# Substitutions in an antibody Fv against a carrier domain-containing protein

The target, a carrier domain-containing protein from Streptosporangiaceae: MGSVTTLTDQIREIWEEVLGISPIDDHDDVFDLGGHSLTITQIIVRMRKRLGVEVELDDFFDNPTIAGIVKLLGDD

The starting Fv, heavy chain (HC) and light chain (LC): VH: QVQLVQSGAEVKKPGASVKVSCKAFGYNFLKGVIHWVRQAPGQGLEWVGDITTIRGSPKYAQKFQGRVTMTRDTSISTAYMELSRLRSDDTAVYYCARYTGNIKEAGLAVWGQGTMVTVSS VL: DIQMTQSPSSVSASVGDRVTIACRASQDVSNELNWYQQRPGKAPQLLIYAASSLHSGVPSRFSGSGSGTDFTLTINSLQPEDFATYYCQQDLGTPWTFGGGTKLEIK

Numbering runs sequentially along each chain and follows no antibody scheme. All structures and binding effects were predicted, not measured, and may be mistaken.

The site centered on a positively charged helical stretch of the target, from Arg46 to Arg50. HC Asp50 formed a salt bridge with target Arg48, LC Glu32 with target Arg46 and Lys49, and LC Asp91 with target Lys49. CDR-H2 also met the adjoining target loop at Gly52 and Glu54. Each candidate was compared with the template, the best design up to that point.

## HC alanine 106 to glutamate

The modeled complex suggested that this substitution tightened binding relative to the starting Fv. In CDR-H3, alanine had only grazed target Arg50. Glutamate formed salt bridges with target Lys49 and Arg50 and rested against Arg46, which probably outweighed the like charge of nearby target Glu17. This candidate became the template.

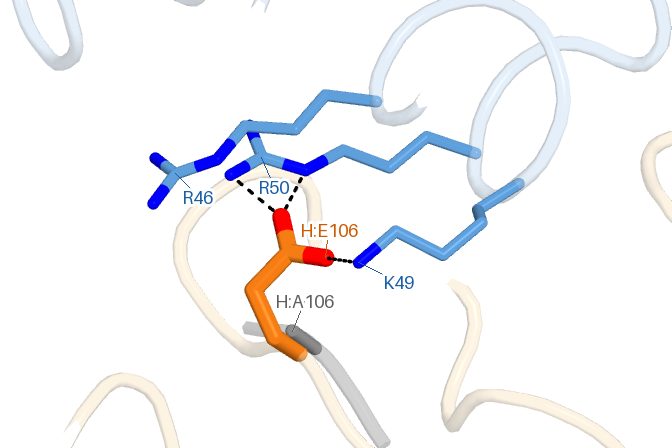
HC alanine 106 (old side chain, gray) to glutamate (new, orange), with target Arg46, Lys49 and Arg50 (blue). These views use one predicted model apiece and draw its polar contacts as dashes; the text follows the consensus of the predictions, so the two can differ.

## HC lysine 31 to glutamine

Against the target, the HC Gln31 form was predicted to perform on a par with the template. Both side chains only brushed the target around Gln10, so this CDR-H1 position probably contributed little. Lysine stayed.

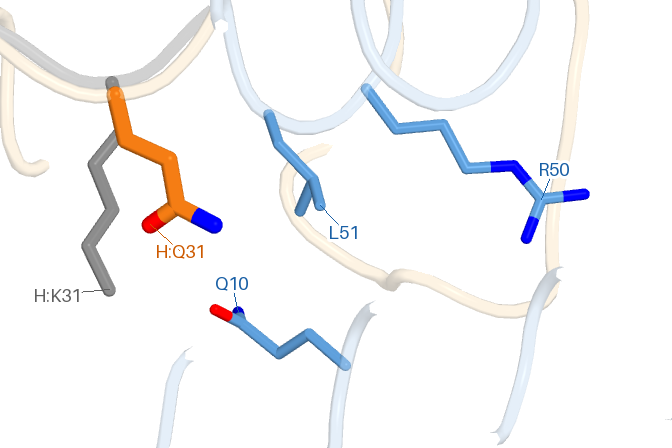
HC lysine 31 to glutamine, with target Gln10, Arg50 and Leu51.

## LC glutamate 32 to glutamine

In the model, this variant seemed to bind about as strongly as the template. Neutralizing this CDR-L1 residue removed its salt bridges with target Arg46 and Lys49. New hydrogen bonds to that lysine, from the glutamine and the LC Asp91 backbone, may have compensated. Glutamate was retained.

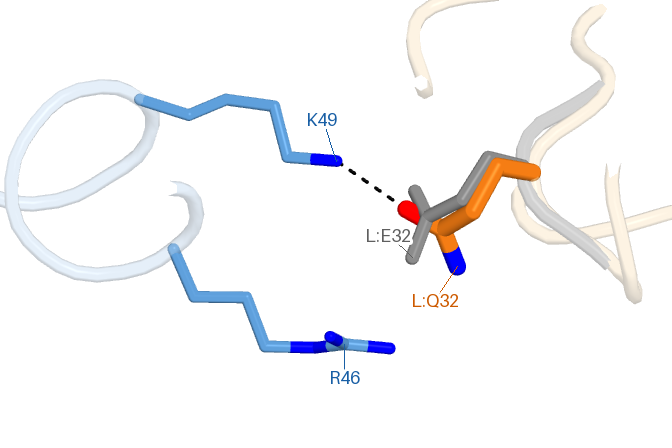
LC glutamate 32 to glutamine, old binder overlaid on the new pose, with target Arg46 and Lys49.

## HC tyrosine 99 to leucine

Modeling suggested that leucine here tightened binding compared with the template. Tyrosine had lain against target Lys49, whereas leucine met both Lys49 and Arg50. These charged side chains have long hydrocarbon stems, which a compact nonpolar residue may fit better. This CDR-H3 substitution was carried forward.

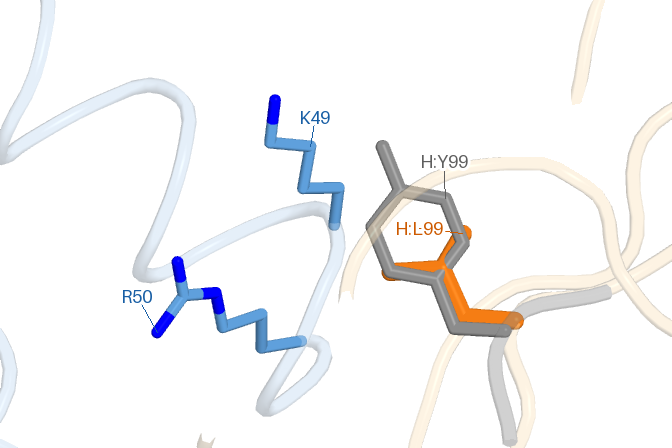
HC tyrosine 99 to leucine, with target Lys49 and Arg50.

## HC proline 58 to aspartate

The HC Asp58 form was predicted to match the template. Like proline, aspartate hardly reached target Arg48 from this CDR-H2 position, so its charge found no partner. The template was unchanged.

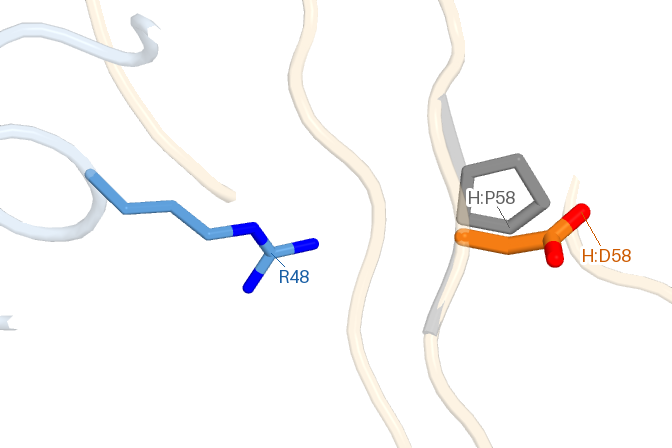
HC proline 58 to aspartate, with target Arg48.

## HC lysine 104 to asparagine and LC leucine 92 to tyrosine

As computed, this double variant seemed to bind less strongly than the template. In CDR-H3, asparagine gave up most of lysine's contact with target Glu13. In CDR-L3, leucine had rested on target Thr41 and Gln42, while tyrosine made no lasting contact. Either loss could have mattered, and both substitutions were dropped.

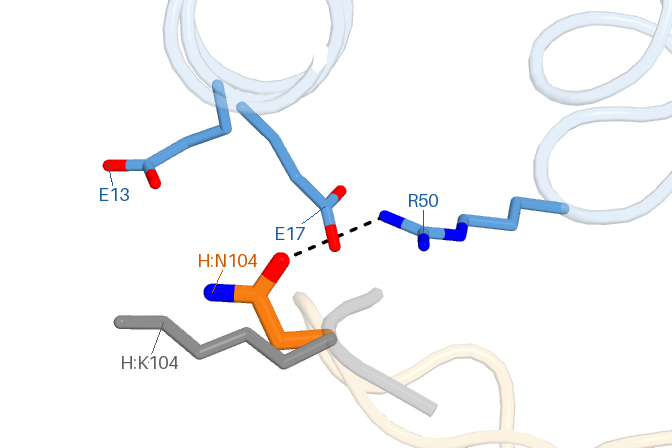
HC lysine 104 to asparagine, with target Glu13, Glu17 and Arg50.

## HC threonine 52 to glutamate

The modeled complex indicated far looser binding than the template's. In CDR-H2, threonine had nestled among target Arg48, Gly52 and Glu54, but glutamate kept only the glycine contact. HC Ser57 also lost its backbone hydrogen bond to target Arg48. A longer, negative side chain probably fitted poorly beside target Glu54. Threonine stayed.

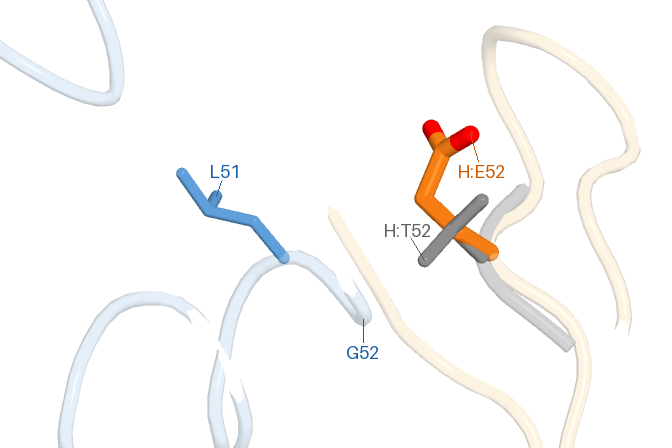
HC threonine 52 to glutamate, old binder overlaid on the new pose, with target Leu51 and Gly52.

## HC glycine 32 to serine and HC valine 33 to glutamate

Against the target, this form was predicted to perform far worse than the template. In CDR-H1, glycine had skimmed target Arg50 through Gly52, and valine had packed against target Arg48 and Lys49. The candidate could not be placed reliably on the target, so its contacts offered no explanation. It was discarded.

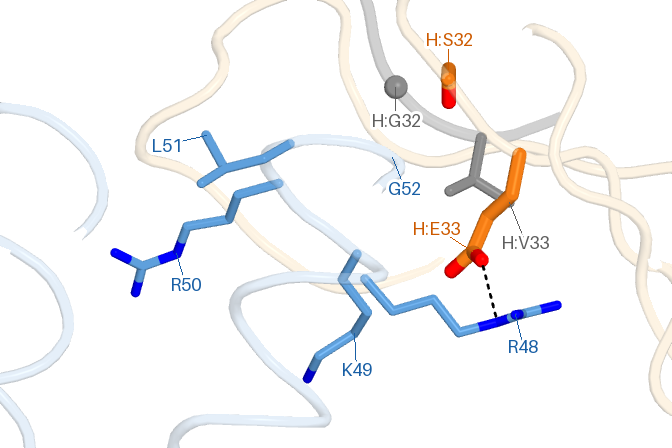
HC glycine 32 to serine and valine 33 to glutamate, with target Arg48 through Gly52.

## HC arginine 55 to tyrosine

The HC Tyr55 variant appeared, in prediction, to bind about as well as the template. Arginine had made only glancing contact with target Asp76. Tyrosine settled on target Gly52 and Val53, but HC Ser57 lost its hydrogen bond to target Glu54, perhaps an even trade within CDR-H2. Arginine was kept.

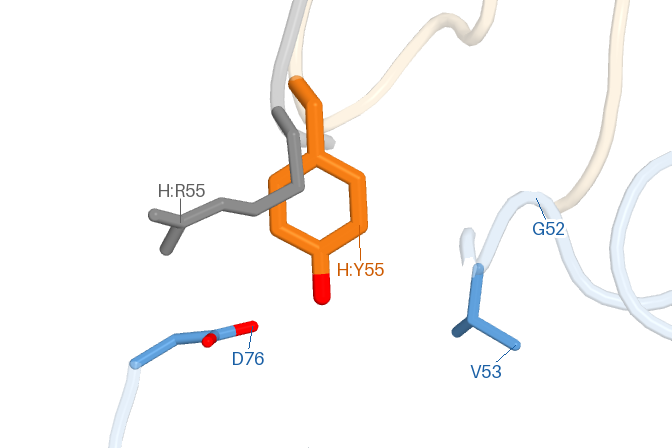
HC arginine 55 to tyrosine, with target Gly52, Val53 and Asp76.

## LC leucine 92 to isoleucine

The model suggested that this substitution left binding at about the template's level. Isoleucine lost leucine's packing against target Thr41 and Gln42 and merely brushed Val45. Gains elsewhere, including a backbone hydrogen bond between HC Gly32 and target Leu51, may have offset this. Leucine remained.

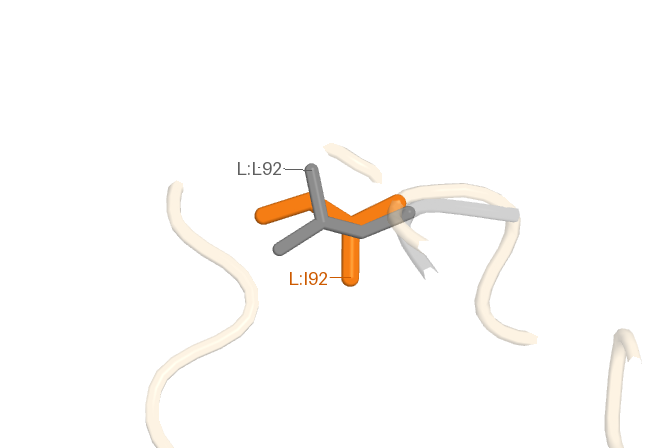
LC leucine 92 to isoleucine, old binder overlaid on the new pose, with no target residue near enough to draw.

## HC glycine 101 to glutamate and HC isoleucine 103 to histidine

This CDR-H3 form was predicted to perform better than the template. Isoleucine had packed against target Gln10, Ile14, Arg50 and Leu51. Histidine kept the packing and backbone hydrogen bond with target Arg50 and added a hydrogen bond to target Glu13. HC Glu106 also gained a backbone hydrogen bond to target Lys49.

HC position 101 made no persistent contact before or after, although replacing glycine can stiffen a loop. Neither substitution was tested alone, so the credit belonged to the pair, and both entered the template.

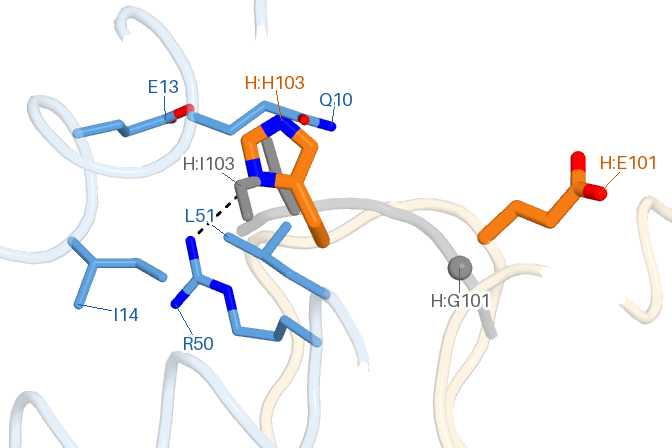
HC glycine 101 to glutamate and isoleucine 103 to histidine, with target Gln10, Glu13, Ile14, Arg50 and Leu51.

## HC lysine 59 to tyrosine

The modeled complex suggested that tyrosine here loosened binding versus the template. This CDR-H2 lysine had packed against target Arg48 despite their like charges. Tyrosine scarcely reached it, and HC Lys104 lost its salt bridge with target Glu13. These losses apparently exceeded any relief from repulsion, and lysine stayed.

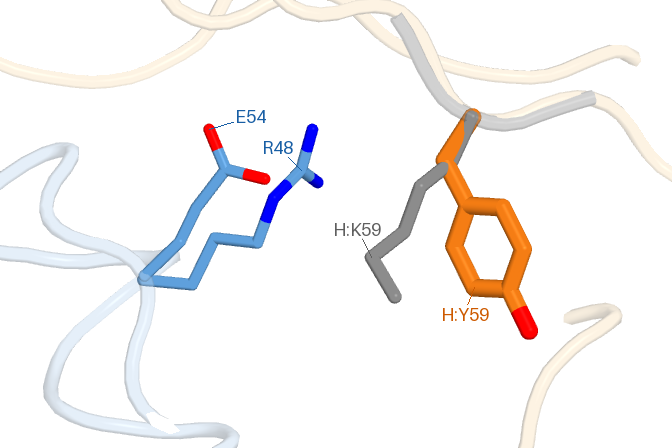
HC lysine 59 to tyrosine, with target Arg48 and Glu54.

## HC threonine 52 to serine

Against the target, the HC Ser52 form was computed to be level with the template. Serine lost threonine's packing against target Arg48 and Glu54 but hydrogen-bonded to the target Gly52 backbone. A small hydroxyl side chain thus seemed sufficient here. The template kept threonine.

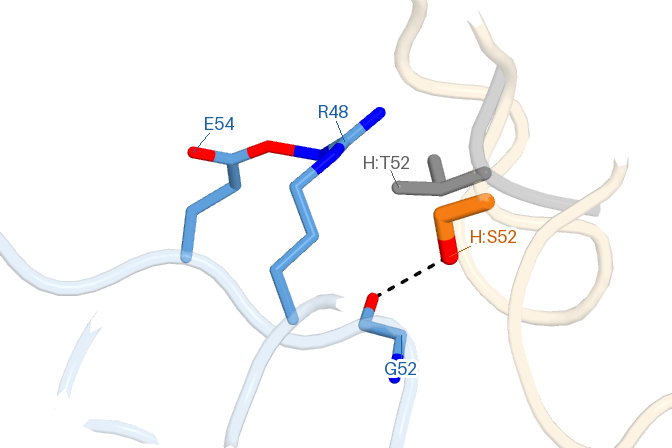
HC threonine 52 to serine, with target Arg48, Gly52 and Glu54.

## HC aspartate 50 to asparagine and HC threonine 52 to proline

In the model, this variant seemed to bind far less strongly than the template. Asparagine lost aspartate's salt bridge with target Arg48, and proline sat on target Leu51 and Gly52 without threonine's contacts to Arg48 and Glu54. The Fv shifted, bringing CDR-H1 against target Thr5 and Gln10. Releasing target Arg48 was a plausible cause, but the substitutions' effects could not be separated. Neither was kept.

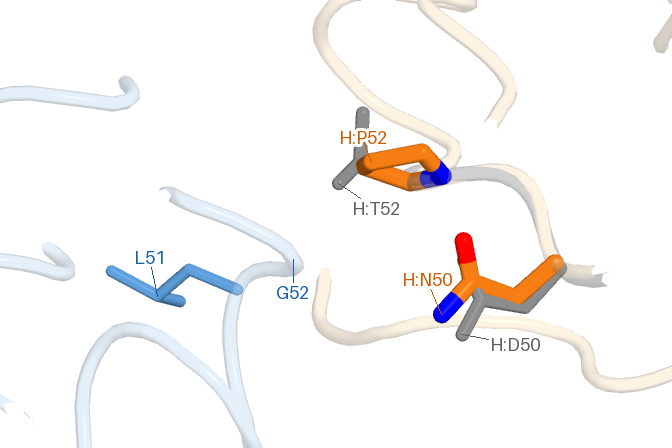
HC aspartate 50 to asparagine and threonine 52 to proline, old binder overlaid on the new pose, with target Leu51 and Gly52.

## HC lysine 104 to asparagine

Modeling suggested that this substitution alone left binding much like the template's. Lysine's salt bridge with target Glu13 disappeared, as did some HC Glu106 contacts, so these appeared dispensable. This pointed toward LC Tyr92 as the liability in the earlier pair, although the template had since changed. Lysine was retained.

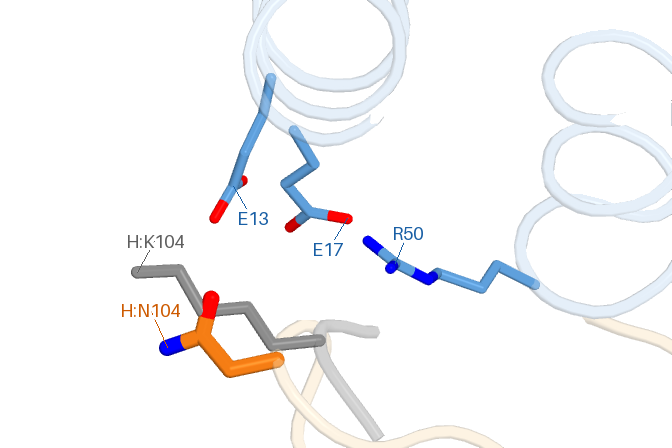
HC lysine 104 to asparagine, with target Glu13, Glu17 and Arg50.

## HC valine 33 to aspartate and HC lysine 104 to arginine

This form was predicted to perform far worse than the template. Aspartate gained a salt bridge with target Arg48 but lost valine's packing against Lys49, while HC Arg104 preserved the bridge to target Glu13. The contacts did not explain so large a drop. Partly burying a charge at HC position 33 may have been costly, as with glutamate earlier, but neither acid was tested alone. The candidate was dropped.

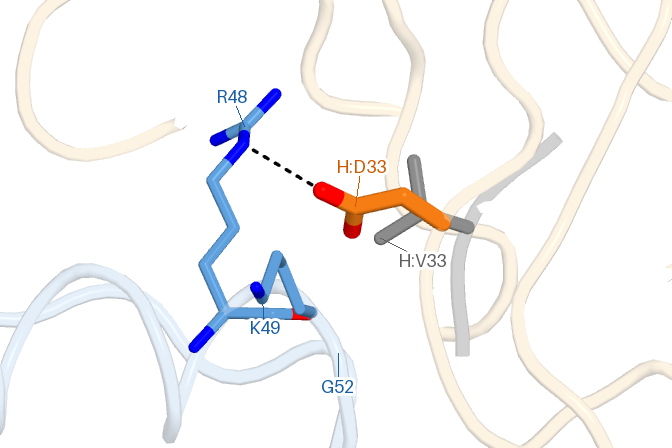
HC valine 33 to aspartate, with target Arg48, Lys49 and Gly52.

## HC serine 57 to tryptophan

As modeled, the HC Trp57 variant seemed to bind less strongly than the template. The backbone hydrogen bond to target Arg48 survived, but serine's hydrogen bond to target Glu54 gave way to packing. A bulky ring probably suited that carboxylate less well, even though HC Lys59 gained a salt bridge with it. Serine stayed.

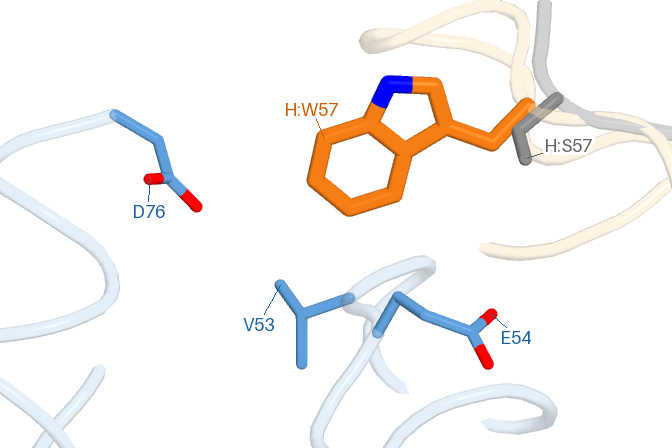
HC serine 57 to tryptophan, with target Val53, Glu54 and Asp76.

## The final design

The best design carried HC alanine 106 to glutamate, tyrosine 99 to leucine, glycine 101 to glutamate and isoleucine 103 to histidine, all in CDR-H3. It was predicted to bind far better than the starting Fv, with moderate confidence in the modeled interface.

Its sequence: VH: QVQLVQSGAEVKKPGASVKVSCKAFGYNFLKGVIHWVRQAPGQGLEWVGDITTIRGSPKYAQKFQGRVTMTRDTSISTAYMELSRLRSDDTAVYYCARLTENHKEEGLAVWGQGTMVTVSS VL: DIQMTQSPSSVSASVGDRVTIACRASQDVSNELNWYQQRPGKAPQLLIYAASSLHSGVPSRFSGSGSGTDFTLTINSLQPEDFATYYCQQDLGTPWTFGGGTKLEIK

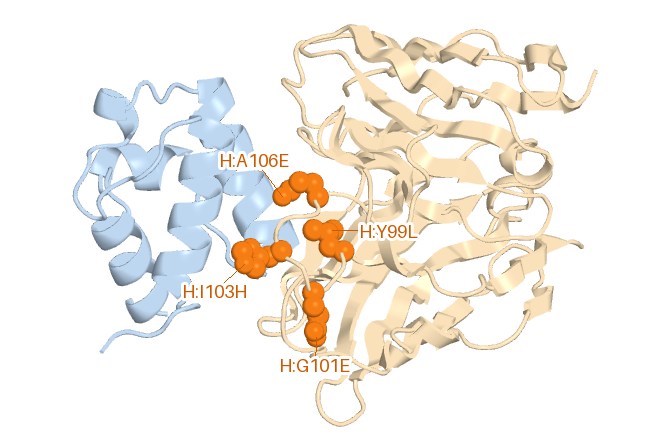
The final complex, with the target pale blue, the binder pale orange and the substituted side chains as orange spheres.

## What the predictions favored

The predictions favored surrounding the target's basic helix with acids and compact nonpolar side chains. HC Asp50 paired with target Arg48, LC Asp91 with target Lys49, and HC Glu106 with target Arg46, Lys49 and Arg50, while HC Val33 and Leu99 supplied packing. HC His103, together with HC Glu101, was preferred near target Glu13. Along the target loop, the preference was for small hydroxyl residues: threonine or serine at HC 52, and serine at HC 57.

Charge alone was an unreliable guide, since LC 32 and HC 104 tolerated neutral amides and HC 59 favored lysine over tyrosine beside an arginine. The predictions argued against glutamate at HC 52 and tryptophan at HC 57. On the evidence of paired substitutions only, they also disfavored acids at HC 33, tyrosine at LC 92, and asparagine at HC 50 combined with proline at HC 52.